# Reading a minibinder interface on DsrE

The target is the sulfur reduction protein DsrE from Hyphomicrobiales, or possibly one domain of it.

Target sequence: MVILIDSDEEKVMRHAIAYIVNLSRAYSEKDEPLSIEVVANGSGIKLFRADTSPFQKELTALRGAYADVVYSMCGSSHALAEQRENKSIPLMEGARLVPYGISRVVDLQEQGWTLVQG

Starting binder, a 67-residue minibinder: SPNLTPAERAAARRLVVTLRRQIEIVQDLIEELAAEGNPADAELIQELRGLKEAYEQRLERVQAALS

The site spans two helical stretches of the target and their adjoining loops. The binder's helix 1 faces target residues K57 to A65, while its helix 2 runs from the target's R14 to D31. All structures and binding effects here come from computation, with none measured in an experiment.

Mutations always refer to the binder. Each mutant is built from and compared with the reference, the leading design at that point.

## The helix faces near target D31 and A61

Q: What does T18A+E32V+R58Q do to the starting binder?

A: Predicted binding is much weaker, and no reliable complex emerges. In helix 1, T18 has no lasting contact and E32 only grazes target K57. In helix 2, R58Q removes the charge that pairs with target D31. With the mutations combined, the cause is unresolved.

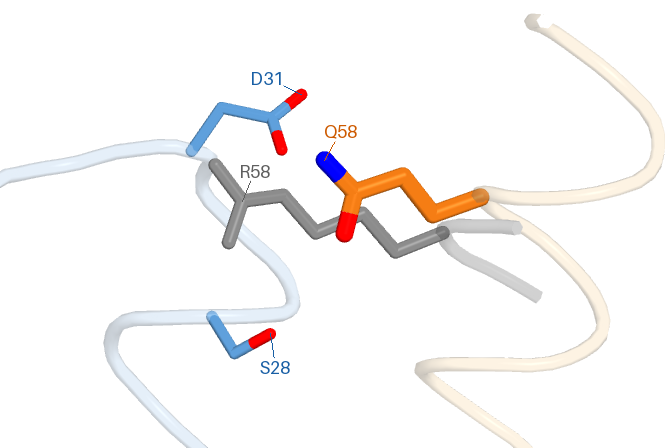
R58Q near target S28 and D31, with the old side chain gray, the new one orange and target residues blue. In every panel, a dashed line is a polar contact in that particular model; some don't hold up in repeat predictions, and the text doesn't count them.

Q: How does I25V+A40E+R58Q compare?

A: It is expected to enhance affinity and becomes the reference. In helix 1, the smaller V25 keeps target A61 and A65 but loses G64. In helix 2, E40 forms a salt bridge and a backbone hydrogen bond with target R14, despite lying near the like-charged E10. Q58 trades the D31 salt bridge for a hydrogen bond to S28. No mutation earns individual credit, but R58Q is evidently tolerable here.

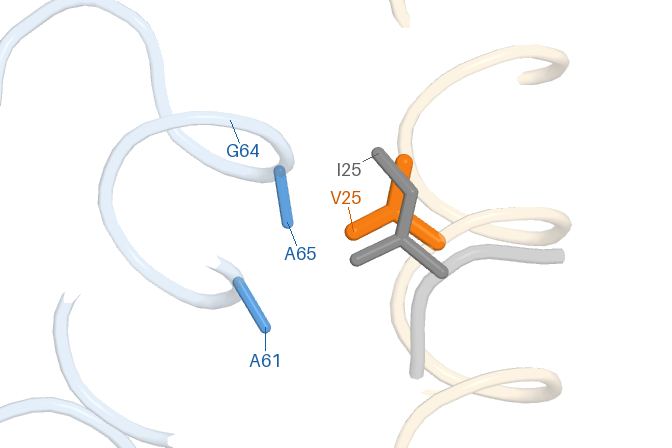
I25V beside target A61, G64 and A65.

Q: What follows from L29E+E32I+R61N?

A: Predicted binding falls sharply, with no dependable pose. L29E puts an acid where leucine rests against target E58 and A61, plausibly causing repulsion. E32I removes a negative charge beside K57. Asparagine also lacks the charge and reach of R61, in helix 2, which bonds to target D31 and the S28 backbone.

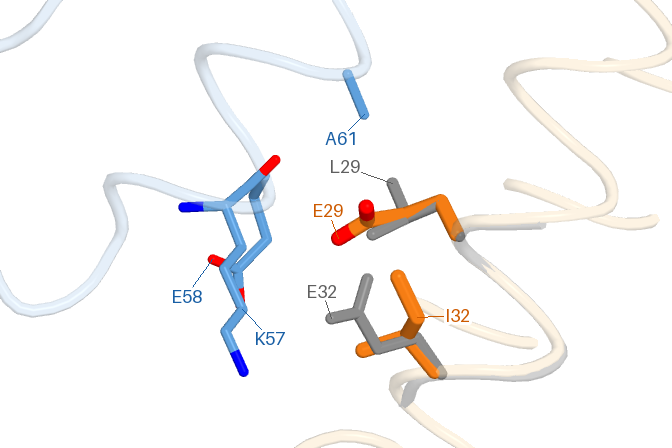
L29E+E32I with target K57, E58 and A61.

Q: And E47T+Q58Y+R61K, all in helix 2?

A: These are expected to reduce affinity greatly, leaving the complex undefined. E47 only brushes target A18, V21 and N22. The likelier causes are a bulky ring replacing Q58 at S28, or lysine failing to reproduce R61's bonds to S28 and D31.

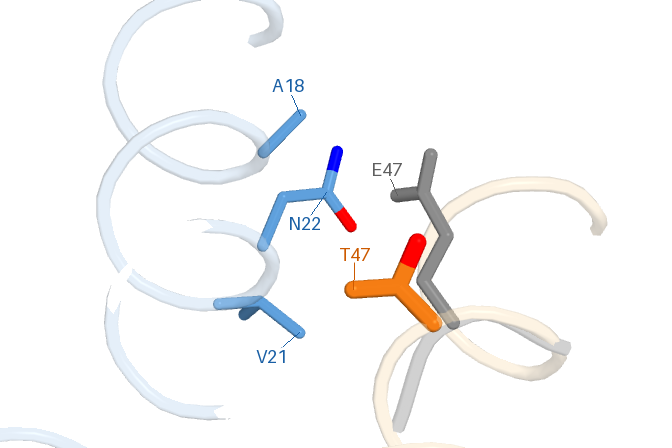
E47T near target A18, V21 and N22.

## The middle of the interface

Q: What is the effect of E47D+E53A+Q57G in helix 2?

A: Predicted binding is stronger, and this mutant takes over as the reference. D47 skims target A18, V21 and N22 just as glutamate does, while positions 53 and 57 have no persistent target contact before or after. The contacts do not explain the gain.

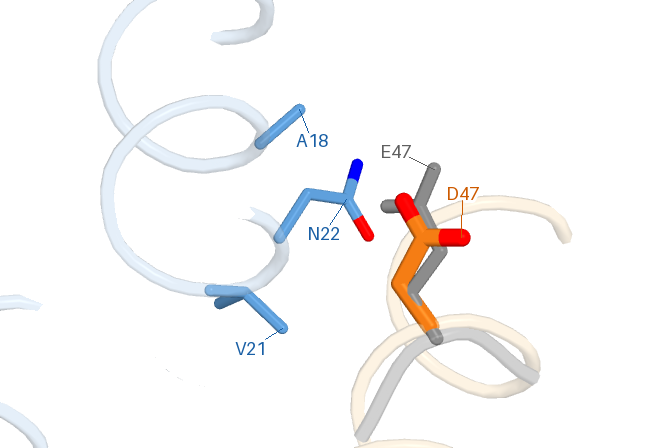
E47D alongside target A18, V21 and N22.

Q: How does L29Q+E32D+D47E fare?

A: It is expected to reduce affinity severely, and its placement is uncertain. D47E restores a residue found in earlier references, so suspicion falls on helix 1. There, polar glutamine replaces the leucine against target E58 and A61, and the acid near K57 is shortened.

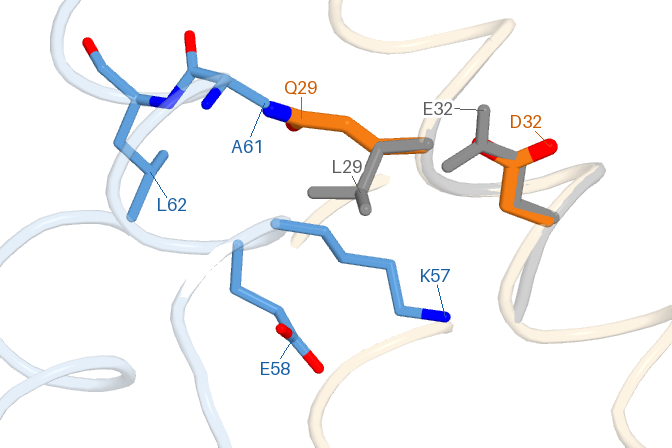
L29Q+E32D facing target K57, E58, A61 and L62.

Q: What happens with T18V+V25A+L48Q?

A: Predicted binding is far weaker, without a credible bound structure. T18 has no regular partner, but V25 meets target A61, and L48, in helix 2, meets V21. Shrinking one and making the other polar could erode nonpolar packing on both helices.

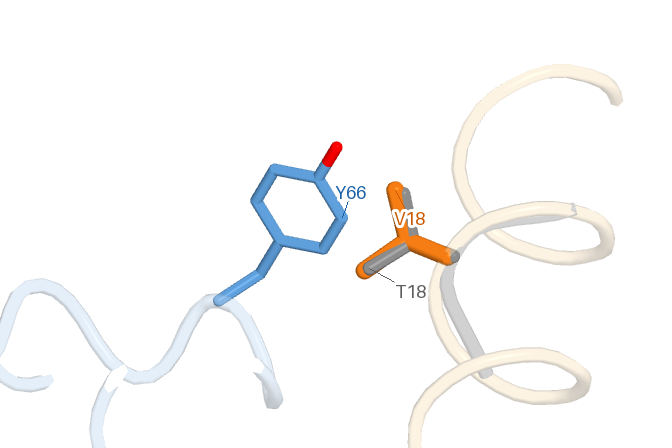
T18V near target Y66.

Q: What about R21F+L51M+Q58N?

A: A large drop in affinity is expected, and the pose cannot be trusted. R21, in helix 1, only skirts target G64. In helix 2, methionine may fit less well than L51 among target V21, S24 and R25, and asparagine may be too short to keep Q58's hydrogen bond to S28.

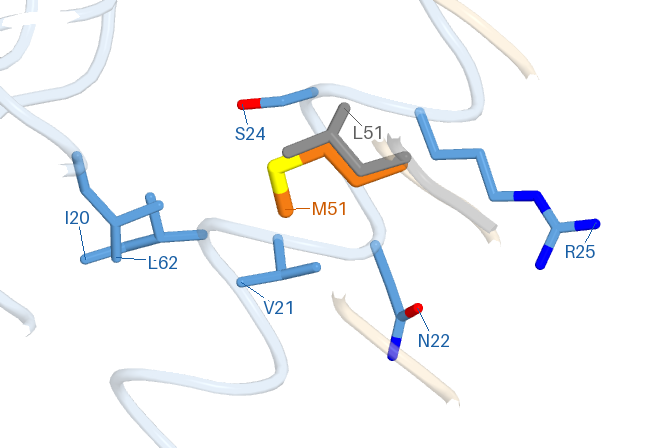
L51M among target residues including V21, S24 and R25.

## The flanks near target R14 and S28

Q: Does N38K, in the loop between the binder's helices, make a difference?

A: Predicted binding is about the same, so the reference stands. Asparagine's faint contact with target R14 disappears. Binder E40 still touches R14 but loses its salt bridge, suggesting that this pairing is dispensable.

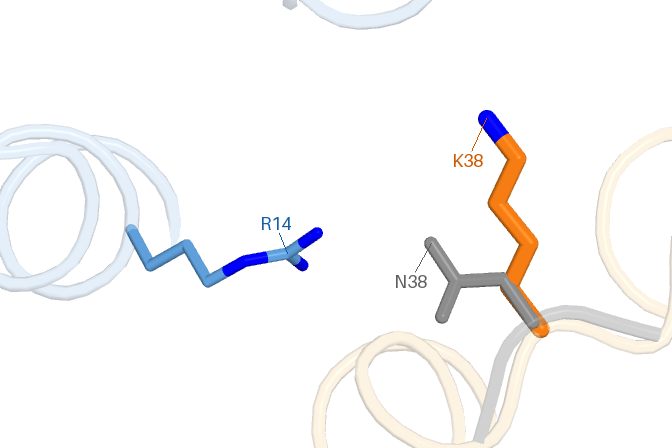
N38K near target R14.

Q: What does Q58I do alone?

A: It is expected to reduce affinity drastically, and no convincing complex remains. Isoleucine's side chain cannot hydrogen-bond to target S28. Arginine and glutamine both support a complex here, whereas the tyrosine and asparagine mutants, which carry other mutations, do not. A long, flexible polar side chain seems to suit this position.

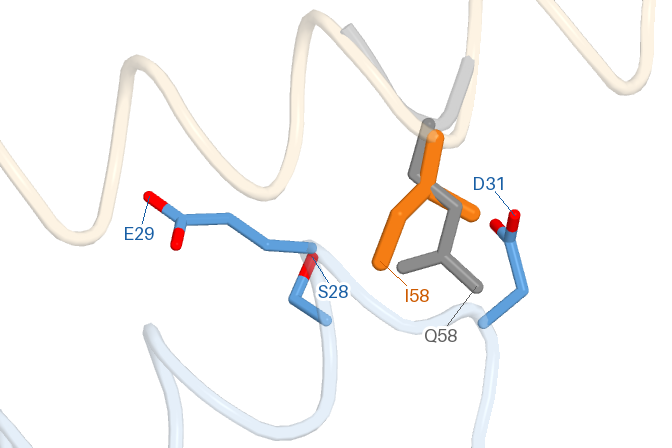
Q58I beside target S28, E29 and D31.

Q: Where does R21T+E36R+L44P lead?

A: Predicted binding weakens greatly, with no settled pose. R21 has little contact to lose, but E36R turns a salt-bridge partner of target K57 into a like charge. L44P removes the leucine against I17 and may distort helix 2.

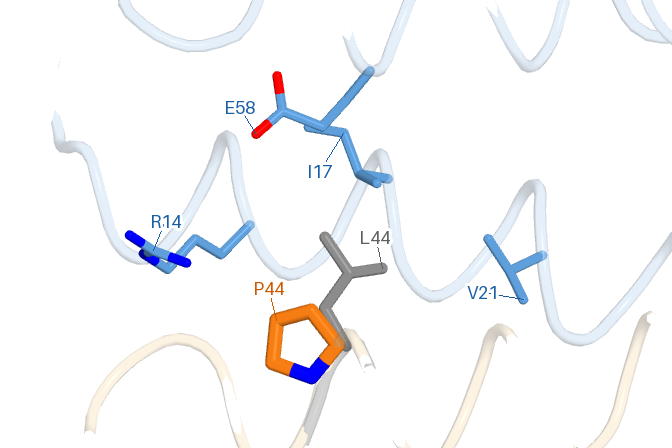
L44P with target R14, I17, V21 and E58.

Q: What results from L33Y+E36L+Y55R?

A: Predicted binding is much weaker. In helix 1, Y33 keeps leucine's contact with target E58 and adds a hydrogen bond, but L36 gives up the K57 salt bridge. In helix 2, R55 still touches S28, while E40 loses its backbone hydrogen bond to R14. The lost bonds or the missing ring at 55 may outweigh the new bond.

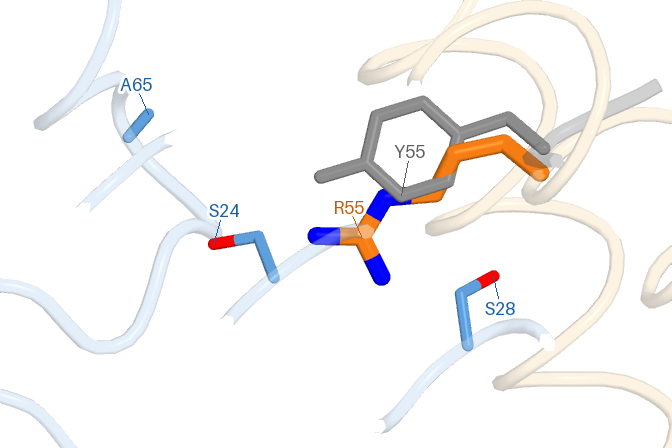
Y55R near target S24, S28 and A65.

## The target's G64–A67 loop and nearby helices

Q: How does R20K+Q22Y+A65K perform?

A: Affinity is expected to stay roughly level, and the mutations are not kept. Binder positions 20 and 65 have no sustained target contact either way. In helix 1, Q22 touches target A65 and bonds to its backbone. Tyrosine instead spreads across G64, A65 and Y66 and bonds to the A67 backbone. Broader contact need not mean stronger predicted binding.

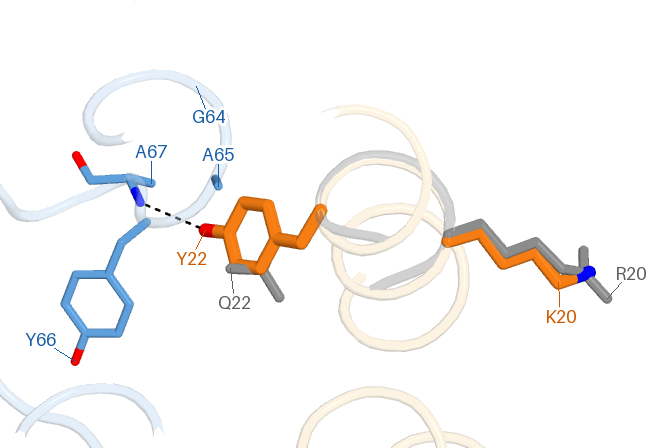
Q22Y+R20K with target G64, A65, Y66 and A67.

Q: What comes of D28N+E40A+Y55F?

A: Predicted binding is essentially unchanged, so the reference stays. Position 28, in helix 1, remains out of contact. A40 keeps the backbone hydrogen bond to target R14, shedding both the salt bridge and the nearby like charge of E10, which may cancel out. F55 touches S28 and now Y66, so tyrosine's hydroxyl appears optional.

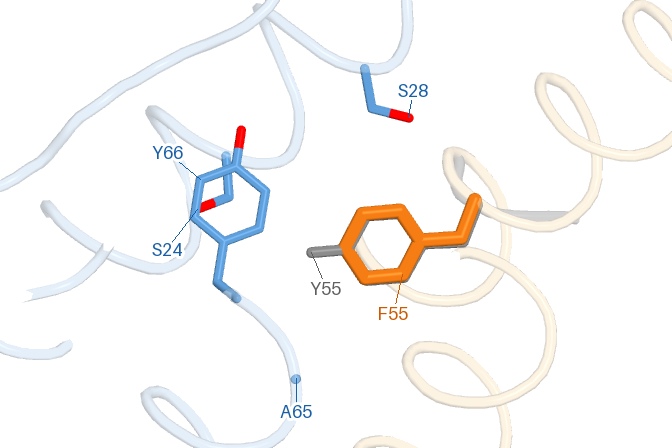
Y55F beside target S24, S28, A65 and Y66.

Q: What does T18A do by itself?

A: It is expected to enhance affinity and gives the new reference. Threonine has no lasting contact, and alanine only brushes target A65. However, binder L15 and L19 now meet Y66, and Q22 exchanges its packing against A65 for a hydrogen bond to the A61 backbone. The smaller, helix-favoring residue may let helix 1 settle against the loop. Its presence in the first mutant shows how a combination can mask a useful mutation.

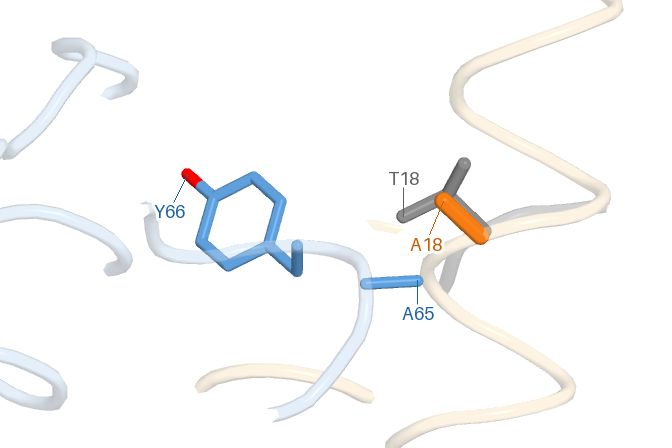
T18A near target A65 and Y66.

Q: What is the outcome of L33F+L48F+L51V?

A: It is expected to reduce affinity steeply, with no reliable docking. L33 lies only lightly against target K57 and E58, but L48 and L51 both contact V21. Phenylalanine may crowd that patch, while valine may fall short of V21, S24 and R25.

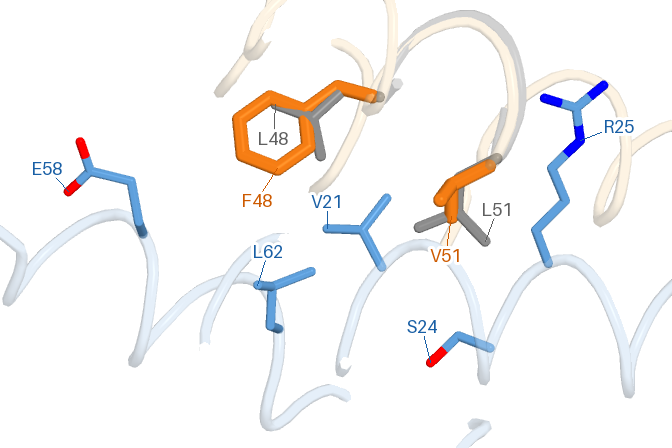
L51V+L48F with target residues including V21, S24 and R25.

Q: And Y55R on its own?

A: Predicted binding is weaker, and the reference is retained. Arginine keeps tyrosine's contacts with target S28 and Y66 and even hydrogen-bonds to Y66. Elsewhere, Q22 loses its bond to the A61 backbone and L29 loses contact with K57. Given the earlier tolerance of phenylalanine, an aromatic ring seems to serve better than a flexible, charged chain.

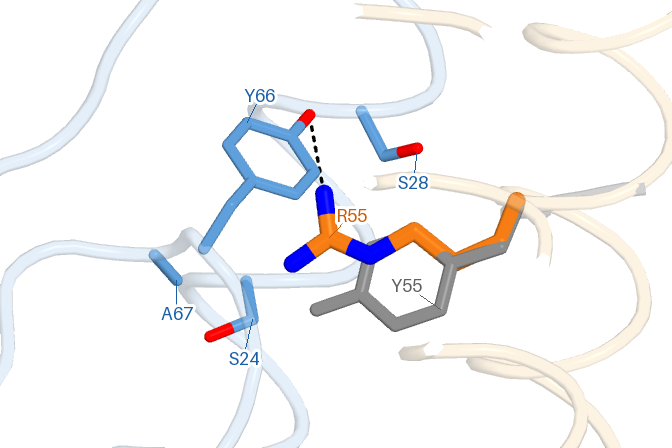
Y55R among target S24, S28, Y66 and A67.

## The whole interface

The best design carries T18A+I25V+A40E+E47D+E53A+Q57G+R58Q. Its predicted binding is far stronger than the starting binder's, and its interface is modelled with confidence.

Final sequence: SPNLTPAERAAARRLVVALRRQIEVVQDLIEELAAEGNPEDAELIQDLRGLKAAYEGQLERVQAALS

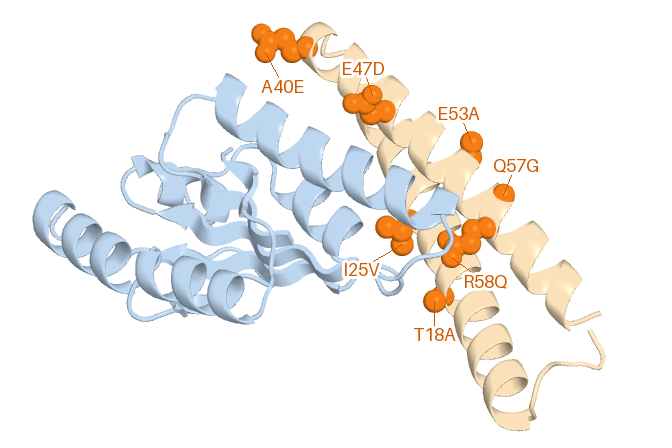
The final complex, with the target pale blue, the binder pale orange and side chains that differ from the start as orange spheres.

The predictions favor a nonpolar center, with binder V25 and L29 against target A61, L44 against I17, and L48 and L51 around V21. At the target's loop, they favor a small residue at binder position 18, leucines at 15 and 19, and an aromatic ring at 55, with Q22 bonding to target backbone.

Polar contacts frame this center. Binder Q58 hydrogen-bonds to target S28 and Y66, while R61 pairs with D31, E36 with K57, and D41 with R14. The salt bridge from E40 appears less important.

The clearest things to avoid, each tested singly, are isoleucine at 58 and arginine at 55. The predictions also disfavor mutants that make the central leucines polar or reshape them, put proline at 44, or replace E36 or R61, although that evidence comes only from combined mutations.